Designing a minibinder against a DUF3775 domain

A tryptophan in one of the target's helices was the most distinctive residue of this site, which also offered a tyrosine, a phenylalanine, an arginine and several acidic side chains. The target was a DUF3775 domain-containing protein from Tateyamaria, and the binder was a helical protein of 64 residues. All structures and outcomes here came from computation, and none was measured experimentally.

Target sequence: MELEIDRGILAQVVLMGRELDRAEPELRPVIERLGRDEQAELVAIMWIGRGAFDASDWAEARATAEAEATTPCADYVLGTPHFTDHIESGLDALGISIRDDEEALLR

Starting binder sequence: SRPVAEMRAIYEQIVKENPLSFQVPIFRAAEDFFEENPDLTEEEQKQIHEVARETVREALARLQ

Co-folded model of the target and the binder:
């Protein structure tokens, strides 16, 4: 399965999001710099992880997130309780591993 | 079920109040309801999400 959003960015979001009190000033620009397609994928992954969409409905989840016209992606994602757990669960349901990317960031 | 009917009414109001941008507010409302109601069954949570998806699909179709 091919994503527009880089797995390295997903790893940053998860790892930095676990330390959000500290990391938000650095993490918010990472999300804000994403293109619209990439932001839609991030939201769709999070929705799959919390059960709003089944993983088999990826195309619908992505299209639904992309159709959202005005809500800033960073405000929504960073304001969602447990968003790192949801993103990890969503990636797992989609069969996507970010373990190598996480390890690269931790050295 | 009563929680599912309540959420459908909430979603319809969200679309009415936000006719061009309702997707995130709808899923946020579901998320908030789950947090406020930890005793919802898995089936109720599934149906609440299903109604959210249905409401969004119908509202998007009307924008076409």
């Amino acid at each position: 399965m091919e994503l527009e959003i880089d797995r390295g960015i997903l790893a940053q979001v998860v790892l930095m999001g676990r330390e959000l009190d500290r990391a938000e000033p650095e993490l918010r620009p990472v999300i804000e710099r994403l293109g619209r397609d990439e932001q839609a994928e991030l939201v769709a992954i999070m929705w799959i992880g919390r059960g709003a969409f089944d993983a088999s409905d990826w195309a619908e989840a992505r299209a639904t997130a992309e159709a959202e016209a005005t809500t800033p992606c960073a405000d929504y994602v960073l304001g969602t309780p447990h968003f790192t757990d949801h993103i990890e669960s969503g990636l797992d349901a989609l069969g996507i591993s970010i373990r190598d990317d996480e390890e690269a960031l931790l050295r | 079920s009563r929680p599912v009917a309540e959420m459908r009414a909430i979603y319809e109001q969200i679309v009415k109040e936000n006719p061009l941008s309702f997707q995130v507010p709808i899923f946020r409302a579901a998320e908030d309801f789950f947090e406020e109601n930890p005793d919802l069954t898995e089936e109720e949570q599934k149906q609440i999400h299903e109604v959210a998806r249905e409401t969004v699909r119908e509202a998007l179709a009307r924008l076409q």

The binder faced the target with its second and third helices and the loop leading into the second. Each mutant was built on the best design so far, called the baseline, and compared with it. Swaps always refer to the binder, and target residues are identified as such.

The first mutant was S21->D + Q23->K. In the loop, S21 had hydrogen-bonded to target E68 and T70, while Q23, in helix 2, had rested against target T64, A67 and E68 and hydrogen-bonded to the latter two. Predicted affinity decreased sharply. D21 bonded to the backbone of target T70 and T71, and K23 merely lay against target T64 and A67. Both let go of target E68, as did binder V24, so a loosened hold on that loop was a plausible cause.

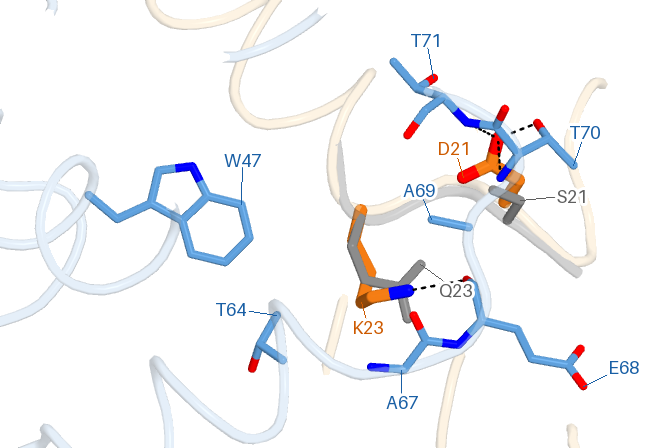
Q23->K and S21->D near target T64, A67, E68 and T70, with old side chains gray, new ones orange and target residues blue. Here and below, any dashes link polar atoms that lie close in one sampled model; only those that persist from model to model count as bonds in the text.

F27->L + E31->D changed the middle of helix 2. F27 had nestled against target W47, A52 and F53, and E31 had formed a salt bridge with target R50 and a hydrogen bond with target Y76. This mutant ranked far lower, and the model could not place it reliably. Leucine lacks the broad aromatic face and aspartate has a shorter reach, so either could have weakened the interface.

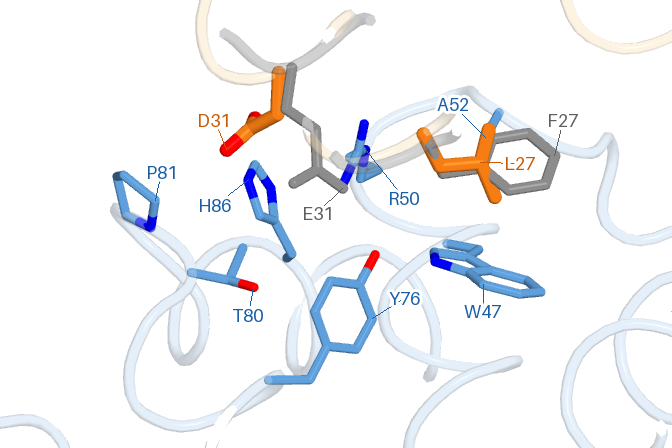
F27->L and E31->D with target W47, R50, A52 and Y76.

S21->D + V24->I + H49->F revisited the serine that bonded to target E68 and T70. V24, in helix 2, had touched target E68, T71 and Y76, and H49, in helix 3, had lain on target G51 and A52, bonding to the glycine backbone. The mutant came out ahead in the prediction and became the baseline. I24 now reached target W47, and both F49 and binder F34 leaned on target R50, although binder E31 lost its salt bridge there. D21 kept a bond to target T70 despite the nearby negative charge of target E68. Added nonpolar contact probably helped, but no swap could be credited alone.

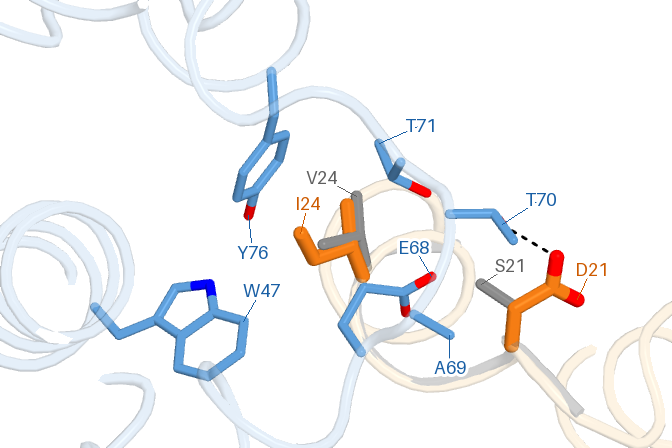
V24->I and S21->D with target W47, E68, T70, T71 and Y76.

In L20->M + D21->E + E35->M, the loop residue L20 had made no lasting contact, D21 had bonded to target T70, and E35, in helix 2, had grazed target P81 and H82. These swaps were expected to hurt. E21 kept the aspartate's contacts, and neither methionine engaged the target, so the interface offered little explanation.

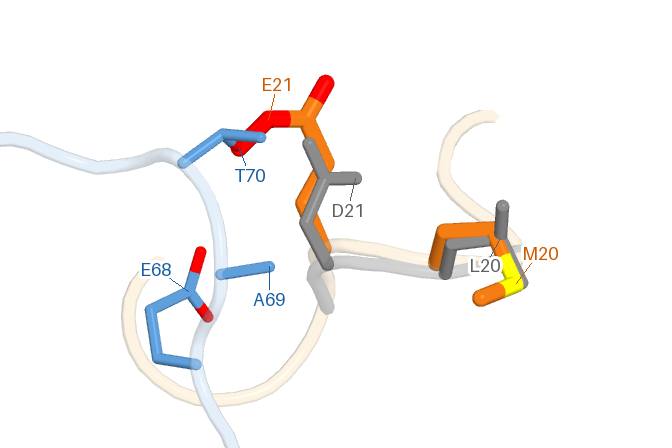
D21->E and L20->M beside target E68, A69 and T70.

I24->R + A30->V replaced the isoleucine lying among target W47, E68, T71 and Y76, along with a helix 2 alanine that had no regular partner. By the model, the mutant was much less likely to bind, and its position was uncertain. A long, charged side chain probably suited that largely nonpolar spot poorly, though the valine may have contributed.

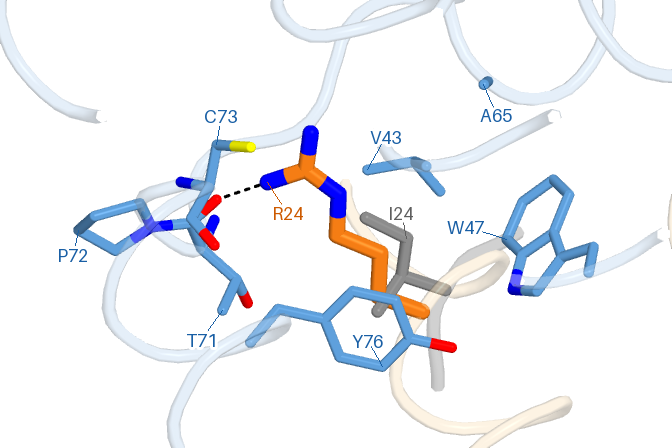
I24->R among target V43, W47, T71 and Y76.

D21->E + R28->M altered the aspartate bonded to target T70 and a helix 2 arginine that had hydrogen-bonded to target T80 and the backbone of target Y76. It ranked lower. E21 lost the threonine bond and remained near the like charge of target E68, while M28 simply lay against target T71 and Y76. Binder E31 switched from target Y76 to R50. The lost hydrogen bonds may have mattered, and glutamate at position 21 had now featured in two setbacks.

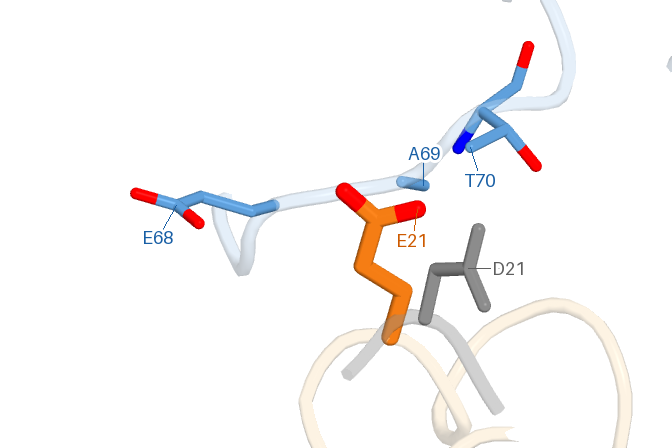
D21->E next to target E68, A69 and T70.

E31->P + F49->L removed a glutamate bonded to target Y76 and the ring covering target R50, G51 and A52. The pair came out far behind in the prediction, with no dependable binding arrangement. Proline cannot donate a backbone hydrogen bond and likely disturbed helix 2, while leucine would cover less surface.

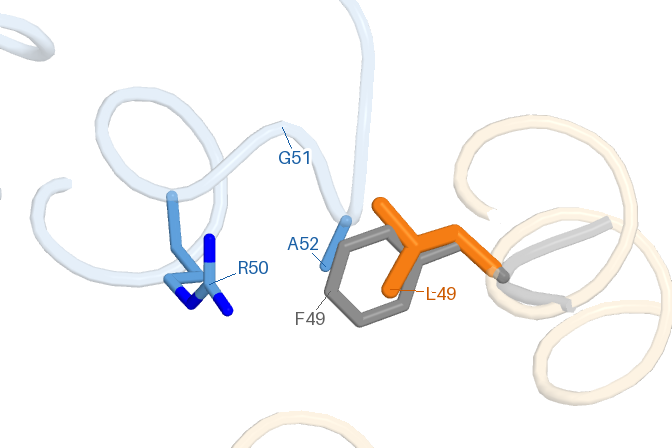
F49->L, overlaid on the baseline pose, with target R50, G51 and A52.

Next came Q23->R + F27->M + V56->I. Q23 had been resting on target T64 and A67, F27 on target W47, A52 and F53, and V56, in helix 3, had brushed target T64. Predicted affinity decreased. Yet R23 added a bond to the backbone of target E68, M27 kept the ring's partners, and I56 settled against target T64. The contacts did not explain the drop, although a flexible methionine may fit aromatic neighbors less snugly than a ring.

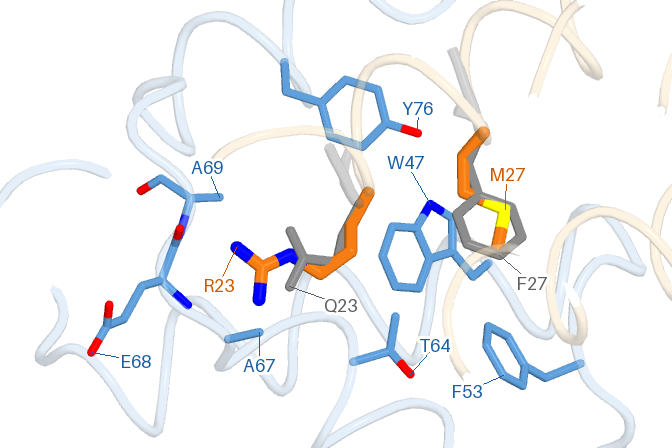
Q23->R and F27->M with target W47, F53, T64, A67 and E68.

I24->R + P25->S + E35->R lay entirely in helix 2. I24 had been tucked against target W47 and Y76, whereas P25 had only skimmed target E68 and T71, and E35 target P81 and H82. The combination was expected to hurt badly and yielded no trustworthy pose. Arginine at 24 had now fared poorly with different companions, strengthening the suspicion that this position needed a nonpolar residue.

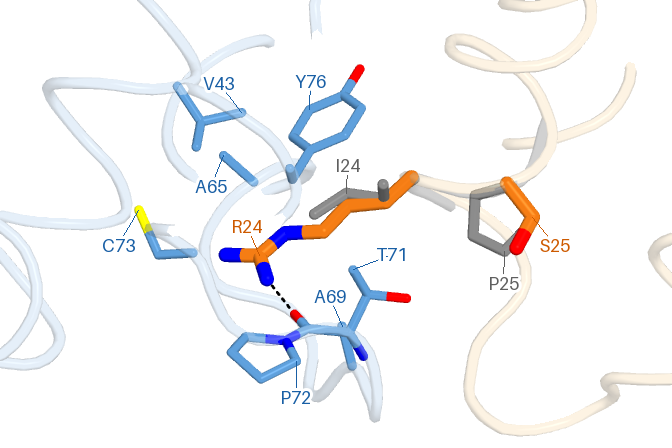
I24->R and P25->S near target V43, A69, T71 and Y76.

Q23->K + R28->K replaced the glutamine lying on target T64 and A67 and the arginine bonded to target Y76 and T80. This mutant ranked higher and took over as the baseline. K23 hydrogen-bonded to the backbone of target A63, T64 and E66, while its own backbone bonded to target E68. Carbonyls at the end of a helix suit a positive amine, which may explain the gain. K28 kept only its contact with target Y76. Binder E31 left that tyrosine to pair with target R50 again, and binder R53 gained a salt bridge to target D57. Both Q23->K and S21->D had been in the first mutant, so their value evidently depended on the surrounding residues.

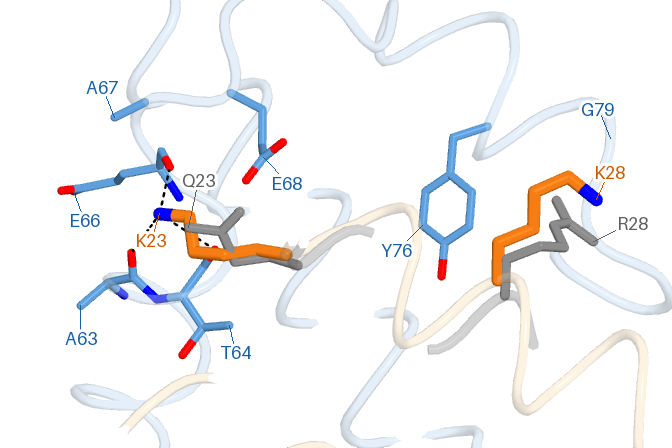
Q23->K and R28->K with target A63, T64, E66, E68 and Y76.

M7->A + I14->T + L20->K changed two helix 1 residues and one in the loop, none in sustained contact with the target. The prediction was essentially unchanged, and the baseline was kept. The new side chains also stayed clear of the target, which probably explained why they were tolerated.

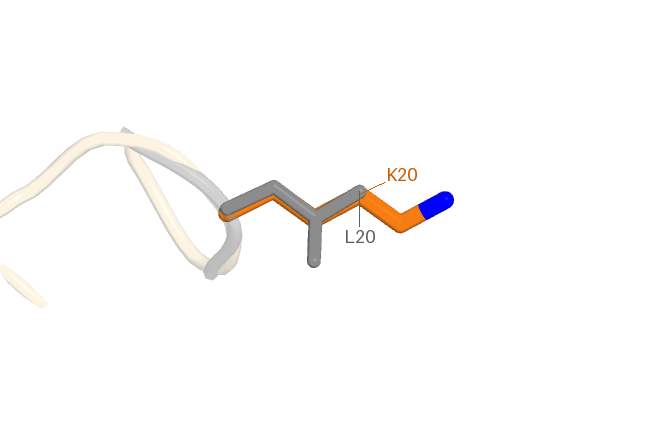
L20->K, with no target residue near enough to be drawn.

L20->K + E44->L + A59->G likewise involved residues without stable target partners, the latter two in helix 3. The model judged it less likely to bind. K20 just reached target E68, and binder K23 lost its bond to target A63. Glycine tends to destabilize helices, so the effect may have been indirect.

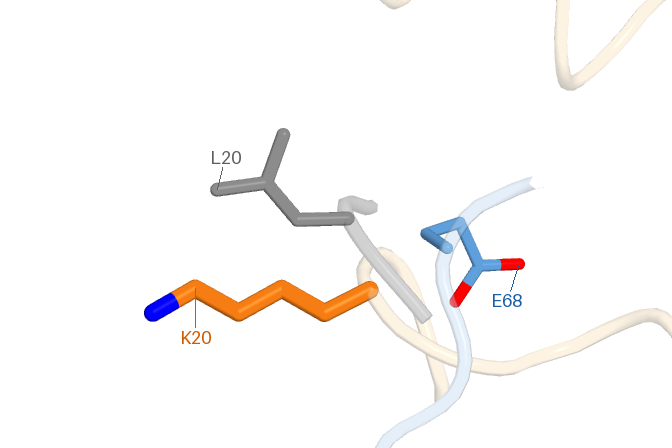
L20->K beside target E68.

L20->K + A59->G changed the same noncontacting leucine and alanine but left E44 alone. Predicted affinity fell steeply. Binder K23 again lost target A63, binder K28 left target Y76, and binder R53 traded its salt bridge with target D57 for a bond to the backbone of target A52. Since K20 had been tolerated earlier, the glycine was the likelier culprit. The contacts did not make clear why the loss was milder with L44.

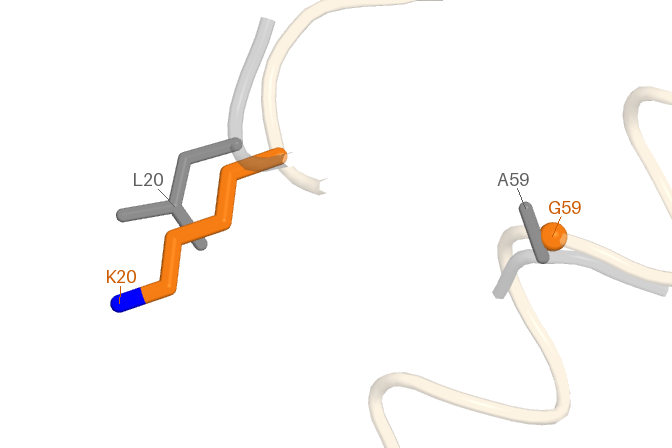
L20->K and A59->G, with no target residue within drawing range.

K23->H + Q45->W + R53->N replaced three polar residues. K23 had bonded to the backbone around target T64, and in helix 3, Q45 had bonded to target R50 while R53 had paired with target D57 and E60. The mutant ranked far lower and could not be positioned with confidence. Giving up positive charge opposite carbonyls and acidic side chains was a likely reason, though the bulky tryptophan could also have interfered.

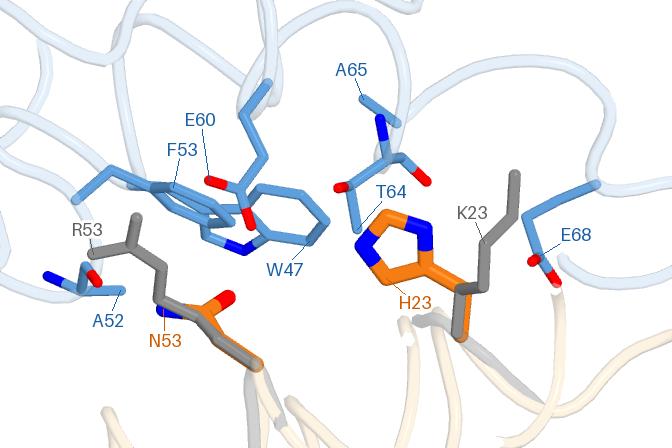
K23->H and R53->N, superimposed on the baseline pose, with target F53, E60, T64 and E68.

Q45->R + F49->M changed two neighbors of target R50, the glutamine that bonded to it and the ring that lay across it and target G51 and A52. The design came out well behind in the prediction, without a reliable pose. One arginine may have repelled the other, and methionine, like leucine before it, lacked a flat face for this patch.

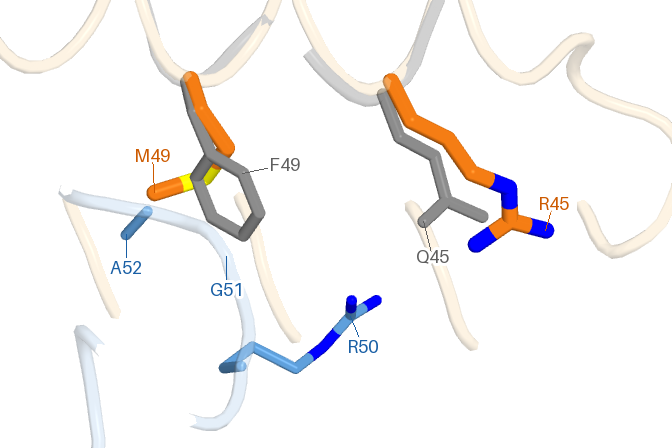
F49->M and Q45->R, placed on the baseline pose, with target R50, G51 and A52.

In K23->N + F34->E, the lysine had held the backbone of target A63, T64 and E66, and the helix 2 phenylalanine had leaned on target R50. The swaps were expected to hurt greatly. N23 bonded only to target T64. E34 formed a salt bridge with target R50, but binder F49 slipped off target R50 and G51, and binder I24 lost target W47. The new charge pair apparently could not make up for the lost packing and hydrogen bonds.

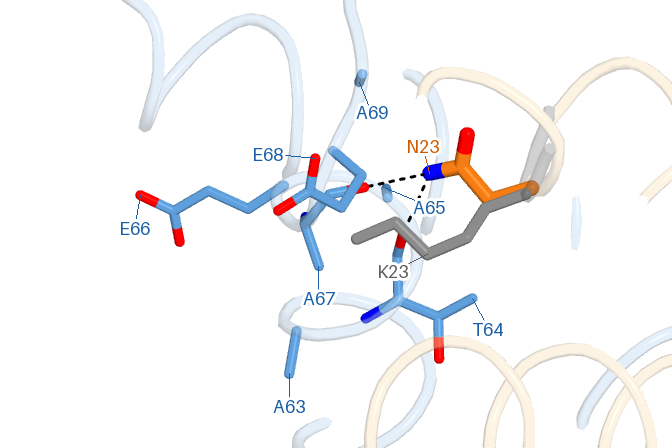
K23->N with target A63, T64, E66 and E68.

I24->F + F27->R altered both residues resting on target W47, of which I24 also touched target T71 and Y76, and F27 target A52, F53 and T64. Binding became far less likely by the model, which found no convincing placement. A ring may have crowded position 24, and arginine would have brought charge into an aromatic patch.

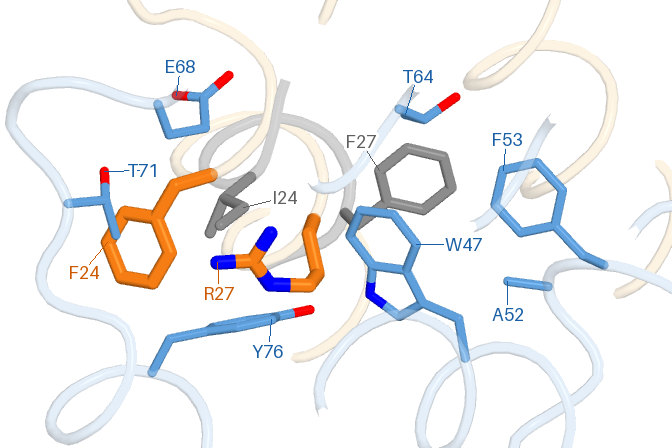
F27->R and I24->F, overlaid on the baseline pose, with target W47, F53, T71 and Y76.

F22->M + K23->R + F27->W changed a helix 2 residue that grazed target E68, the lysine bonded around target T64, and the ring against target W47 and F53. Predicted affinity decreased greatly, and the pose was again uncertain. Arginine and tryptophan preserved charge and aromatic character, so their extra bulk may have been the problem.

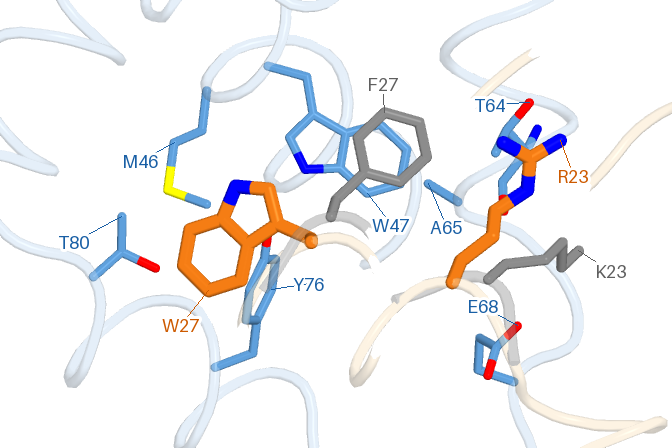
K23->R and F27->W, set on the baseline pose, with target W47, T64, E68 and Y76.

The best design carried S21->D + Q23->K + V24->I + R28->K + H49->F. It ranked far higher than the start, with a confidently predicted interface.

Final binder sequence: SRPVAEMRAIYEQIVKENPLDFKIPIFKAAEDFFEENPDLTEEEQKQIFEVARETVREALARLQ

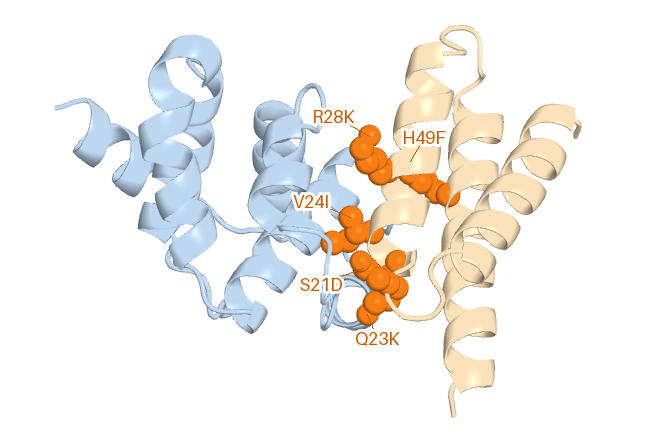
The whole final complex, with the target pale blue, the binder pale orange and side chains that differ from the start as orange spheres.

For this target, the predictions favored a nonpolar center, with binder I24 and F27 against target W47 and its neighbors, and binder F34 and F49 against target R50. Around it they favored lysine at 23 for the backbone near target T64, lysine at 28 on target Y76, and aspartate over glutamate at 21 for target T70. The best design also kept binder E31 and Q45 bonded to target R50, binder R53 paired with target D57 and E60, and binder R57 with target E60. The predictions argued against charge at 24, 27 or 34, replacing the phenylalanine at 27 or 49, proline at 31 and glycine at 59. Because the swaps always came in groups, these preferences remained inferences from combinations.